Side-chain swaps in a minibinder against a GFA family protein

The target is a GFA family protein from Sphingomonadaceae, and the sequence shown may be one domain of it. The site spans a helix near its C-terminus and neighbouring strands and loops, which the 63-residue binder meets with two helices and a tail.

Target sequence: MTIEGGCRCGATRYAIAADHIDAIYCCHCTDCQRWSGSAFSEQAVVRENAISATGPVIEFTLTTPSGAQSHQRACGVCHNRLWNSNSSRPGIVTVRAGTLDHNRTLTPRAHIWTKSKQPWVVLPNDVPAFEENAPIAEFTAILTR

Starting binder: SEDDMDFDKDEAEDPDDPDFIAFREEMKELHARASSLEYKTLIFTLYKIAVKNGHNPKFRFDQ

Here is the predicted structure of the unmutated complex.
Amino acid sequence: MTIEGGCRCGATRYAIAADHIDAIYCCHCTDCQRWSGSAFSEQAVVRENAISATGPVIEFTLTTPSGAQSHQRACGVCHNRLWNSNSSRPGIVTVRAGTLDHNRTLTPRAHIWTKSKQPWVVLPNDVPAFEENAPIAEFTAILTR
Amino acid sequence: SEDDMDFDKDEAEDPDDPDFIAFREEMKELHARASSLEYKTLIFTLYKIAVKNGHNPKFRFDQ
């Protein structure tokens, strides 16, 4: 089974070999605000080997504060950012959840870096929120419940 | 079957550290309870990432 998405202009499409995508979180850090051009970035965690794309893709690399390399993938026509990998996290990618075709039914399971959340954003009381990064075991449990 | 999801074959620098032992057991429990192969694979991948990064549990995905 595949779950599909693409860029705003339609030139680049991707497919994820998965039966479901539920490992979704929102990051409110200031880098994610800048990257998304929005109050936060909604991300879906996906196995790197599960995603494939057709159409023009541009790639660029940023150095993270920890010194890792973040490898960004965007549409080669409209430059909509679609997914990224990170040299410190081999085997996974994060997909911008808003680029999934069926994104209206997606429900984030966690919010991180809420210490820099824009004040107007009101988070659901029943979704875990972390002021900074979450501990990996707790985060994993939340994302894979 | 041929899936190499063996939590006991990690290359931890201090495998006898009580904090690491507790972390590994927590991740093994999550893996055992996972409802799908996709979740089992993701859990194991995240475990290996954490081990590679010196058991850093505040690992961040959005960069």
């Amino acid at each position: 089974m595949t779950i599909e998405g693409g860029c705003r202009c339609g030139a680049t499409r991707y497919a994820i070999a998965a039966d479901h995508i539920d490992a979704i979180y929102c990051c409110h850090c200031t880098d994610c605000q800048r990257w998304s051009g929005s109050a936060f970035s909604e991300q879906a965690v996906v196995r790197e080997n599960a995603i494939s794309a057709t159409g023009p893709v541009i790639e660029f690399t940023l150095t993270t504060p920890s010194g890792a390399q973040s490898h960004q993938r965007a549409c080669g026509v409209c430059h909509n950012r679609l997914w990224n990998s990170n040299s410190s996290r081999p085997g996974i990618v994060t997909v911008r959840a808003g680029t999934l075709d069926h994104n209206r039914t997606l429900t984030p399971r966690a919010h991180i870096w809420t210490k820099s959340k824009q004040p107007w954003v009101v988070l659901p009381n029943d979704v875990p929120a972390f002021e900074e990064n979450a501990p990996i075991a707790e985060f994993t449990a939340i994302l894979t419940r | 079957s041929e899936d190499d999801m063996d939590f006991d074959k990690d290359e931890a620098e201090d495998p006898d550290d009580p904090d690491f032992i507790a972390f590994r057991e927590e991740m093994k429990e999550l893996h055992a309870r996972a409802s799908s192969l996709e979740y089992k694979t993701l859990i194991f991948t995240l475990y290996k990432i954490a081990v590679k990064n010196g058991h850093n549990p505040k690992f961040r995905f959005d960069q």

All structures and changes in binding described here are computed predictions, with no measurement to confirm them.

1. Against the starting design, the binder swap M27R is predicted to give a far poorer binder. M27, in the first helix, rests against target A137 and T140, whereas the arginine variant cannot be placed reliably. A long, charged side chain probably suits this small, uncharged patch badly.

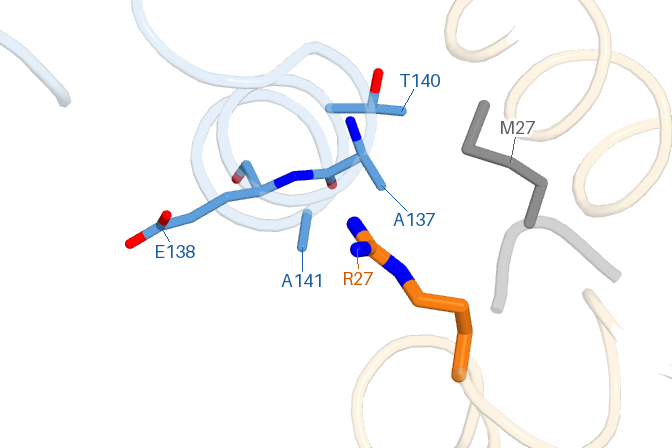
M27R laid onto the earlier pose near target A137, T140 and A141, with the old side chain gray, the new one orange and target residues blue. The close-ups each come from a single predicted structure, whose polar contacts are dashed; the text goes by what most predictions agree on, which may be fewer bonds.

2. R60L is flagged as probably much looser than the current lead in the prediction. Binder R60, in the tail, lies against target N133, and with leucine no dependable arrangement emerges. A polar side chain may be preferred here, but that contact alone does not explain so large a loss.

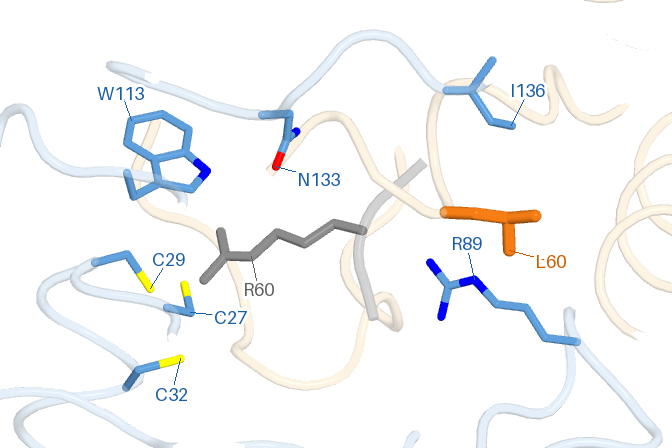
R60L with target R89, W113 and N133.

3. Due to E38D, the modelled interaction is severely undermined. Binder E38, in the second helix, touches target A18 and D19 and hydrogen-bonds to H20 and the D19 backbone, despite sharing D19's negative charge. Aspartate keeps the charge with less reach, but the variant's placement is too uncertain to show a cause.

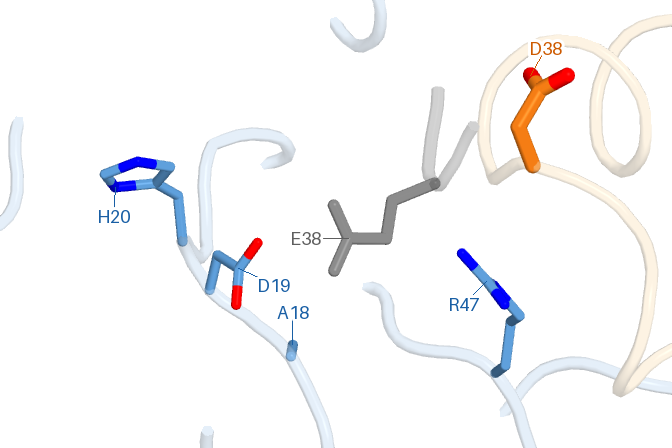
E38D with target A18, D19, H20 and R47.

4. The T41R variant is predicted to bind the target better, and becomes the current lead. Both side chains lean on target R47 from the second helix, and arginine brings a like charge close, so the local chemistry does not readily explain the gain. Shifts elsewhere may contribute: binder L46 reaches target I92 and binder K58 reaches target A134, although some tail contacts lapse.

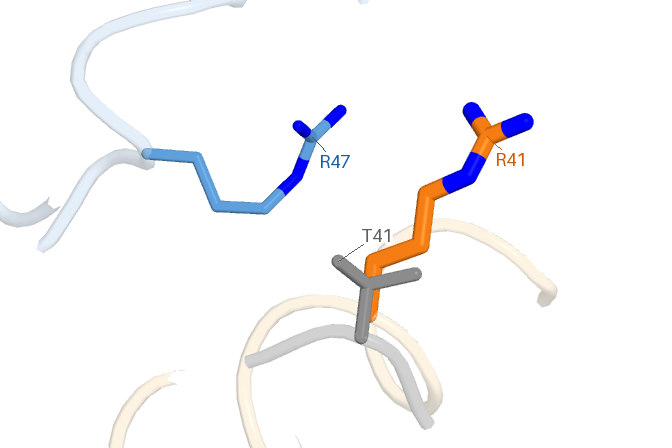
T41R beside target R47.

5. L42E/I43T/F61K seems to hurt predicted binding badly. In the lead, binder L42 meets target V45, binder I43 meets target T140 and T144, and binder F61 nestles among target Y25, V45, R89, I136 and F139. The variant has no trustworthy placement. Making these hydrophobic residues charged or polar probably disrupts their packing, though no single swap can be blamed.

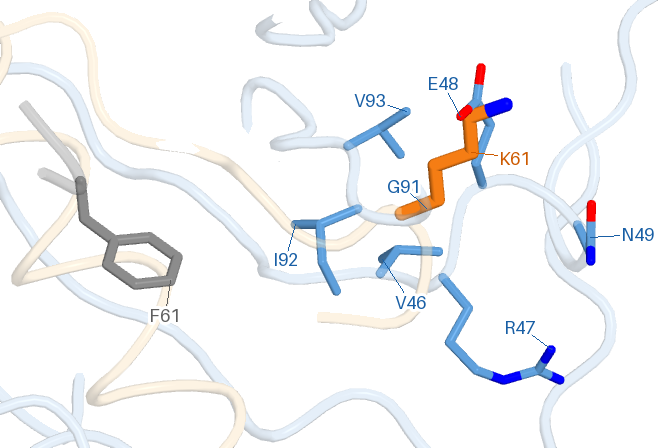
F61K laid onto the earlier pose, with target V46, R47, G91 and I92.

6. Against the current lead, which now carries R41, E38D is predicted to leave binding about unchanged. Here binder E38 touches only target A18. Aspartate keeps that contact and hydrogen-bonds to the backbone of target D19, close to its like charge. The contrast with variant 3 suggests that the cost of this swap depends on the surrounding sequence.

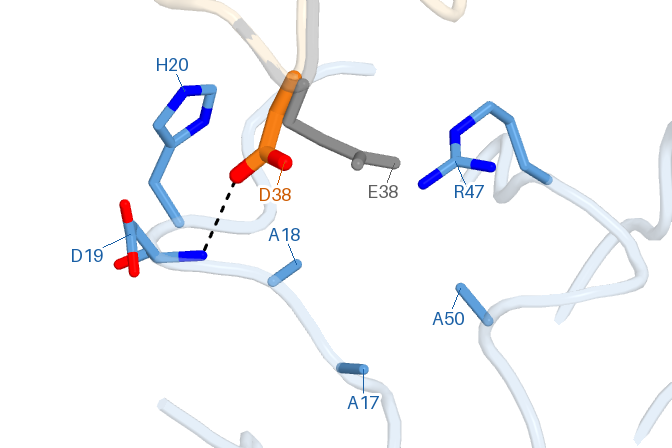
E38D with target A17, A18, D19 and H20.

7. M27Q/S36Y/L46T is flagged as probably far looser than the current lead when modelled. Beforehand, binder M27 contacts target A137 and T140, binder S36 hydrogen-bonds from its loop to target H20, and binder L46 covers target I92 and T140. Afterwards, no reliable complex is found. Lost hydrophobic surface or crowding by tyrosine could be responsible, and the effects cannot be separated.

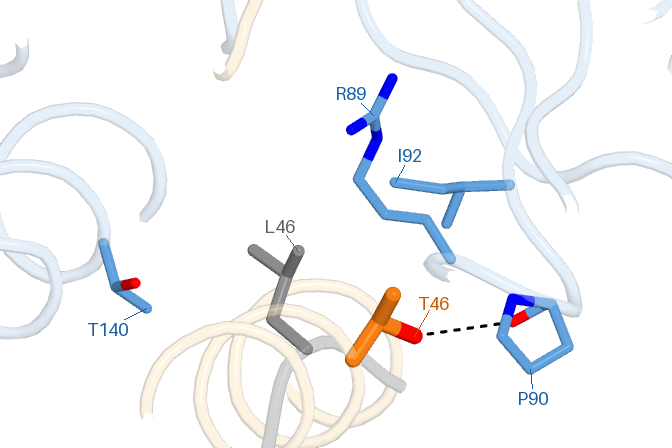
L46T with target R89, P90, I92 and T140.

8. With Y39H, the computed interaction is essentially undisturbed. Binder Y39, in the second helix, lies against target H20 and T144 and hydrogen-bonds to target R109. Histidine stays against T144 and bonds instead to its backbone and to target D22. One set of polar contacts appears to stand in for another, and the lead keeps tyrosine.

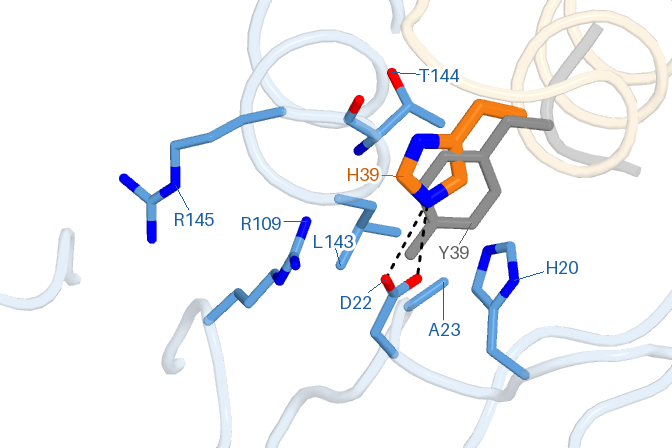
Y39H with target H20, D22, R109 and T144.

9. The L42A variant is expected to bind the target much worse. Binder L42 reaches from the second helix to target V45, while alanine only grazes target R47. The backbone hydrogen bond between binder P57 and target I136 also disappears. This single swap suggests that position 42 needs enough hydrophobic bulk to reach the target's strand.

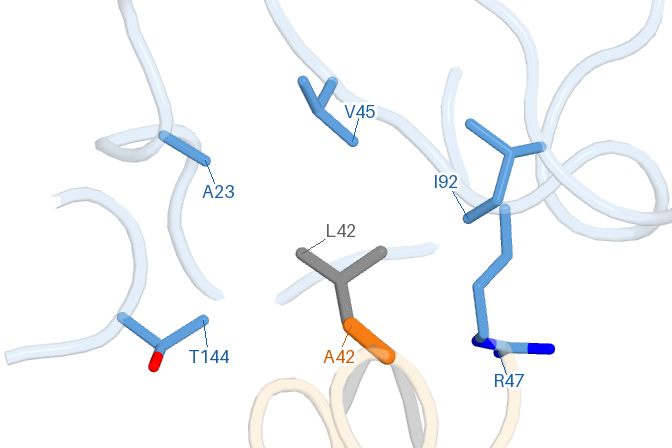
L42A with target V45, R47 and I92.

10. I43L seems not to matter for predicted binding, and is not kept. Binder I43 touches target T140 and T144, and leucine retains only T144. The first helix rearranges its contacts, losing some with target A137 while binder E26 gains a salt bridge to target R145. Either hydrophobic shape appears acceptable.

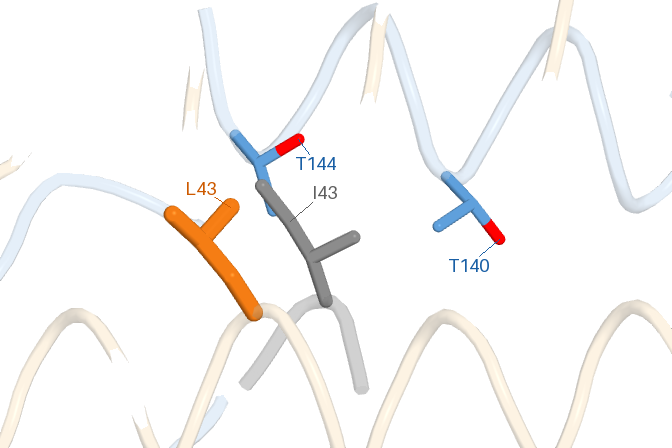
I43L with target T140 and T144.

11. Against the current lead, F61W is predicted to make a better binder, and it is carried forward. Tryptophan preserves this tail position's backbone hydrogen bonds to target Y25 and N133 and its packing against target Y25, R89 and F139, while trading V45 and I136 for I92. The larger ring may fill this partly aromatic pocket better. Binder E26 also pairs with target R145, although that bridge came without a net gain in variant 10.

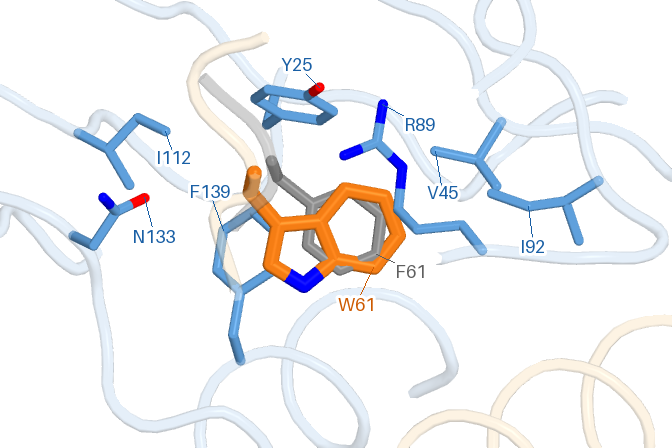
F61W with target Y25, R89, I92 and F139.

12. F23W/S35K/Y39Q is flagged as probably tighter in the prediction, and becomes the current lead. In the first helix, binder F23 rests on target A137 and T140; tryptophan stays against A137 and hydrogen-bonds to its backbone and to T140. Binder S35 only brushes target H20, and lysine finds no steady partner. Binder Q39 merely skims target H20 and T144, giving up tyrosine's hydrogen bonds to target R109 and the L143 and T144 backbone. The indole NH of W23 is a plausible contributor, but this variant does not isolate it.

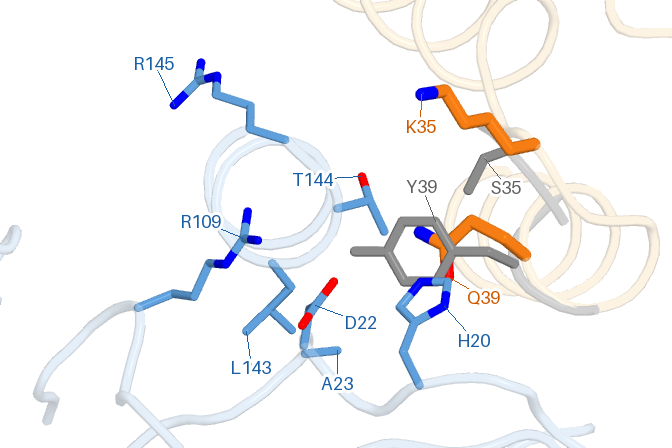
Y39Q and S35K with target H20, D22, R109 and T144.

13. With T45I, the modelled interaction is largely undisturbed, so threonine stays. Binder T45, in the second helix, sits against target G91 and I92. Isoleucine keeps both and adds target R47, while binder E38 loses target A18. The branched shape common to both side chains may matter more than the hydroxyl.

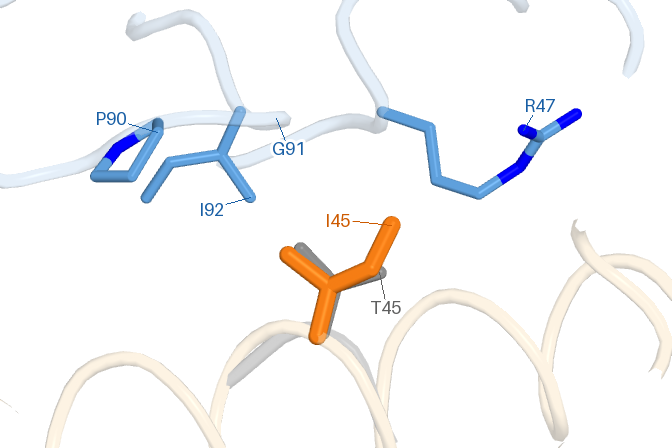
T45I with target R47, G91 and I92.

14. The I49N/N56E/K58H variant is predicted to bind the target worse. Binder I49, in the second helix, covers target R89, P90 and I92; asparagine keeps R89 and hydrogen-bonds to the P90 backbone, but loses I92. In the binder's tail, E56 loses asparagine's faint contact with target I136, and H58 scarcely reaches target S66, where lysine rested. Reduced hydrophobic packing at position 49 is a possible cause, though the other swaps may share responsibility.

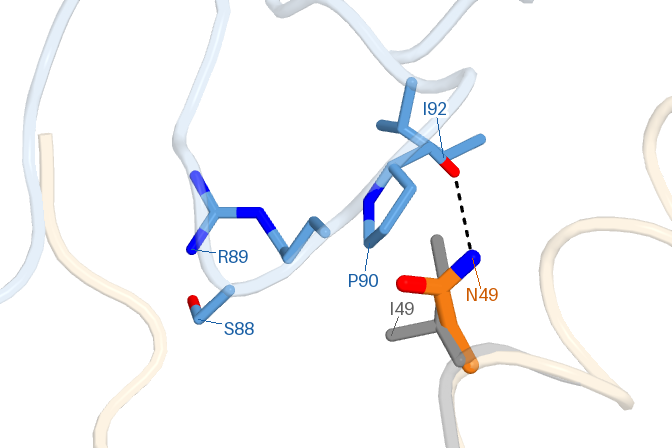
I49N with target R89, P90 and I92.

15. Q39Y seems to make little difference to computed binding, and the lead keeps glutamine. Restoring tyrosine turns glancing contacts with target H20 and T144 into fuller packing, without evident benefit. Position 39 therefore looks tolerant, and the gain in variant 12 more likely comes from F23W, S35K or both.

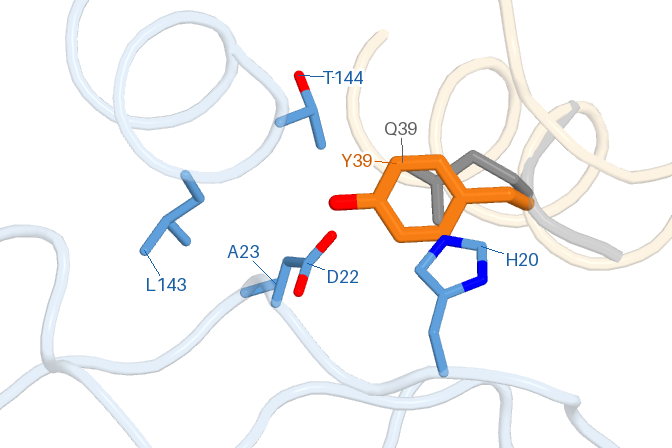
Q39Y with target H20, D22 and T144.

16. Against the current lead, M27R is predicted to give a far poorer binder. Binder M27 lies on target T140 and A141, whereas arginine makes no lasting target contact. Binder W23 also loses its hydrogen bonds to target A137 and T140, and binder E26 its bridge to target R145. Together with variant 1, this suggests that arginine here unsettles the first helix's fit against the target.

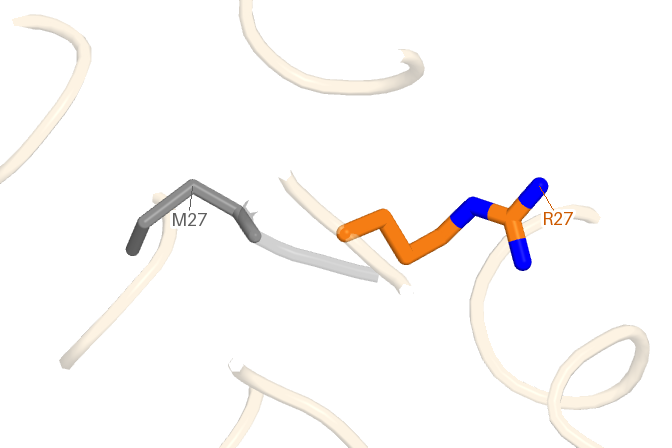
M27R with the old binder laid onto the new pose and no target residue near enough to draw.

The best design overall is variant 12, which carries F23W/S35K/Y39Q/T41R/F61W. It is predicted to bind far better than the start, and its interface is modelled with confidence.

Final binder: SEDDMDFDKDEAEDPDDPDFIAWREEMKELHARAKSLEQKRLIFTLYKIAVKNGHNPKFRWDQ

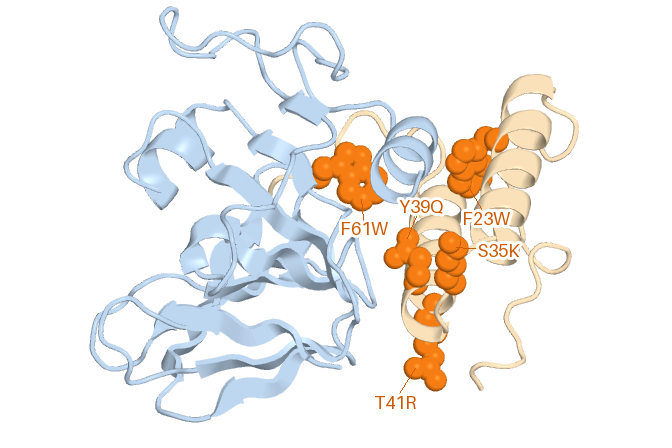
The whole final complex, with the target pale blue, the binder pale orange and side chains that differ from the start as orange spheres.

For this target, the predictions favor a hydrophobic interface edged with polar contacts. On the binder's first helix, they favor methionine at 27 against target T140 and A141, accompanied in the best design by W23, which offers both a ring and a hydrogen-bond donor. On the second helix, they favor leucine's bulk at 42 against the target strand from V45 to R47, and arginine over threonine at 41, for unclear reasons. Hydrophobic binder residues at 46 and 49, both against target I92, also look useful, though that evidence comes only from combined swaps. In the tail, they favor arginine over leucine at 60 and a large aromatic at 61, with tryptophan ahead of phenylalanine beside target R89 and F139.

Binder positions 39, 43 and 45 tolerate the single swaps tried, while aspartate at 38 is tolerated only in the background carrying R41. The predictions argue against arginine at 27, a small side chain at 42, and replacing several hydrophobic contacts with polar or charged residues at once.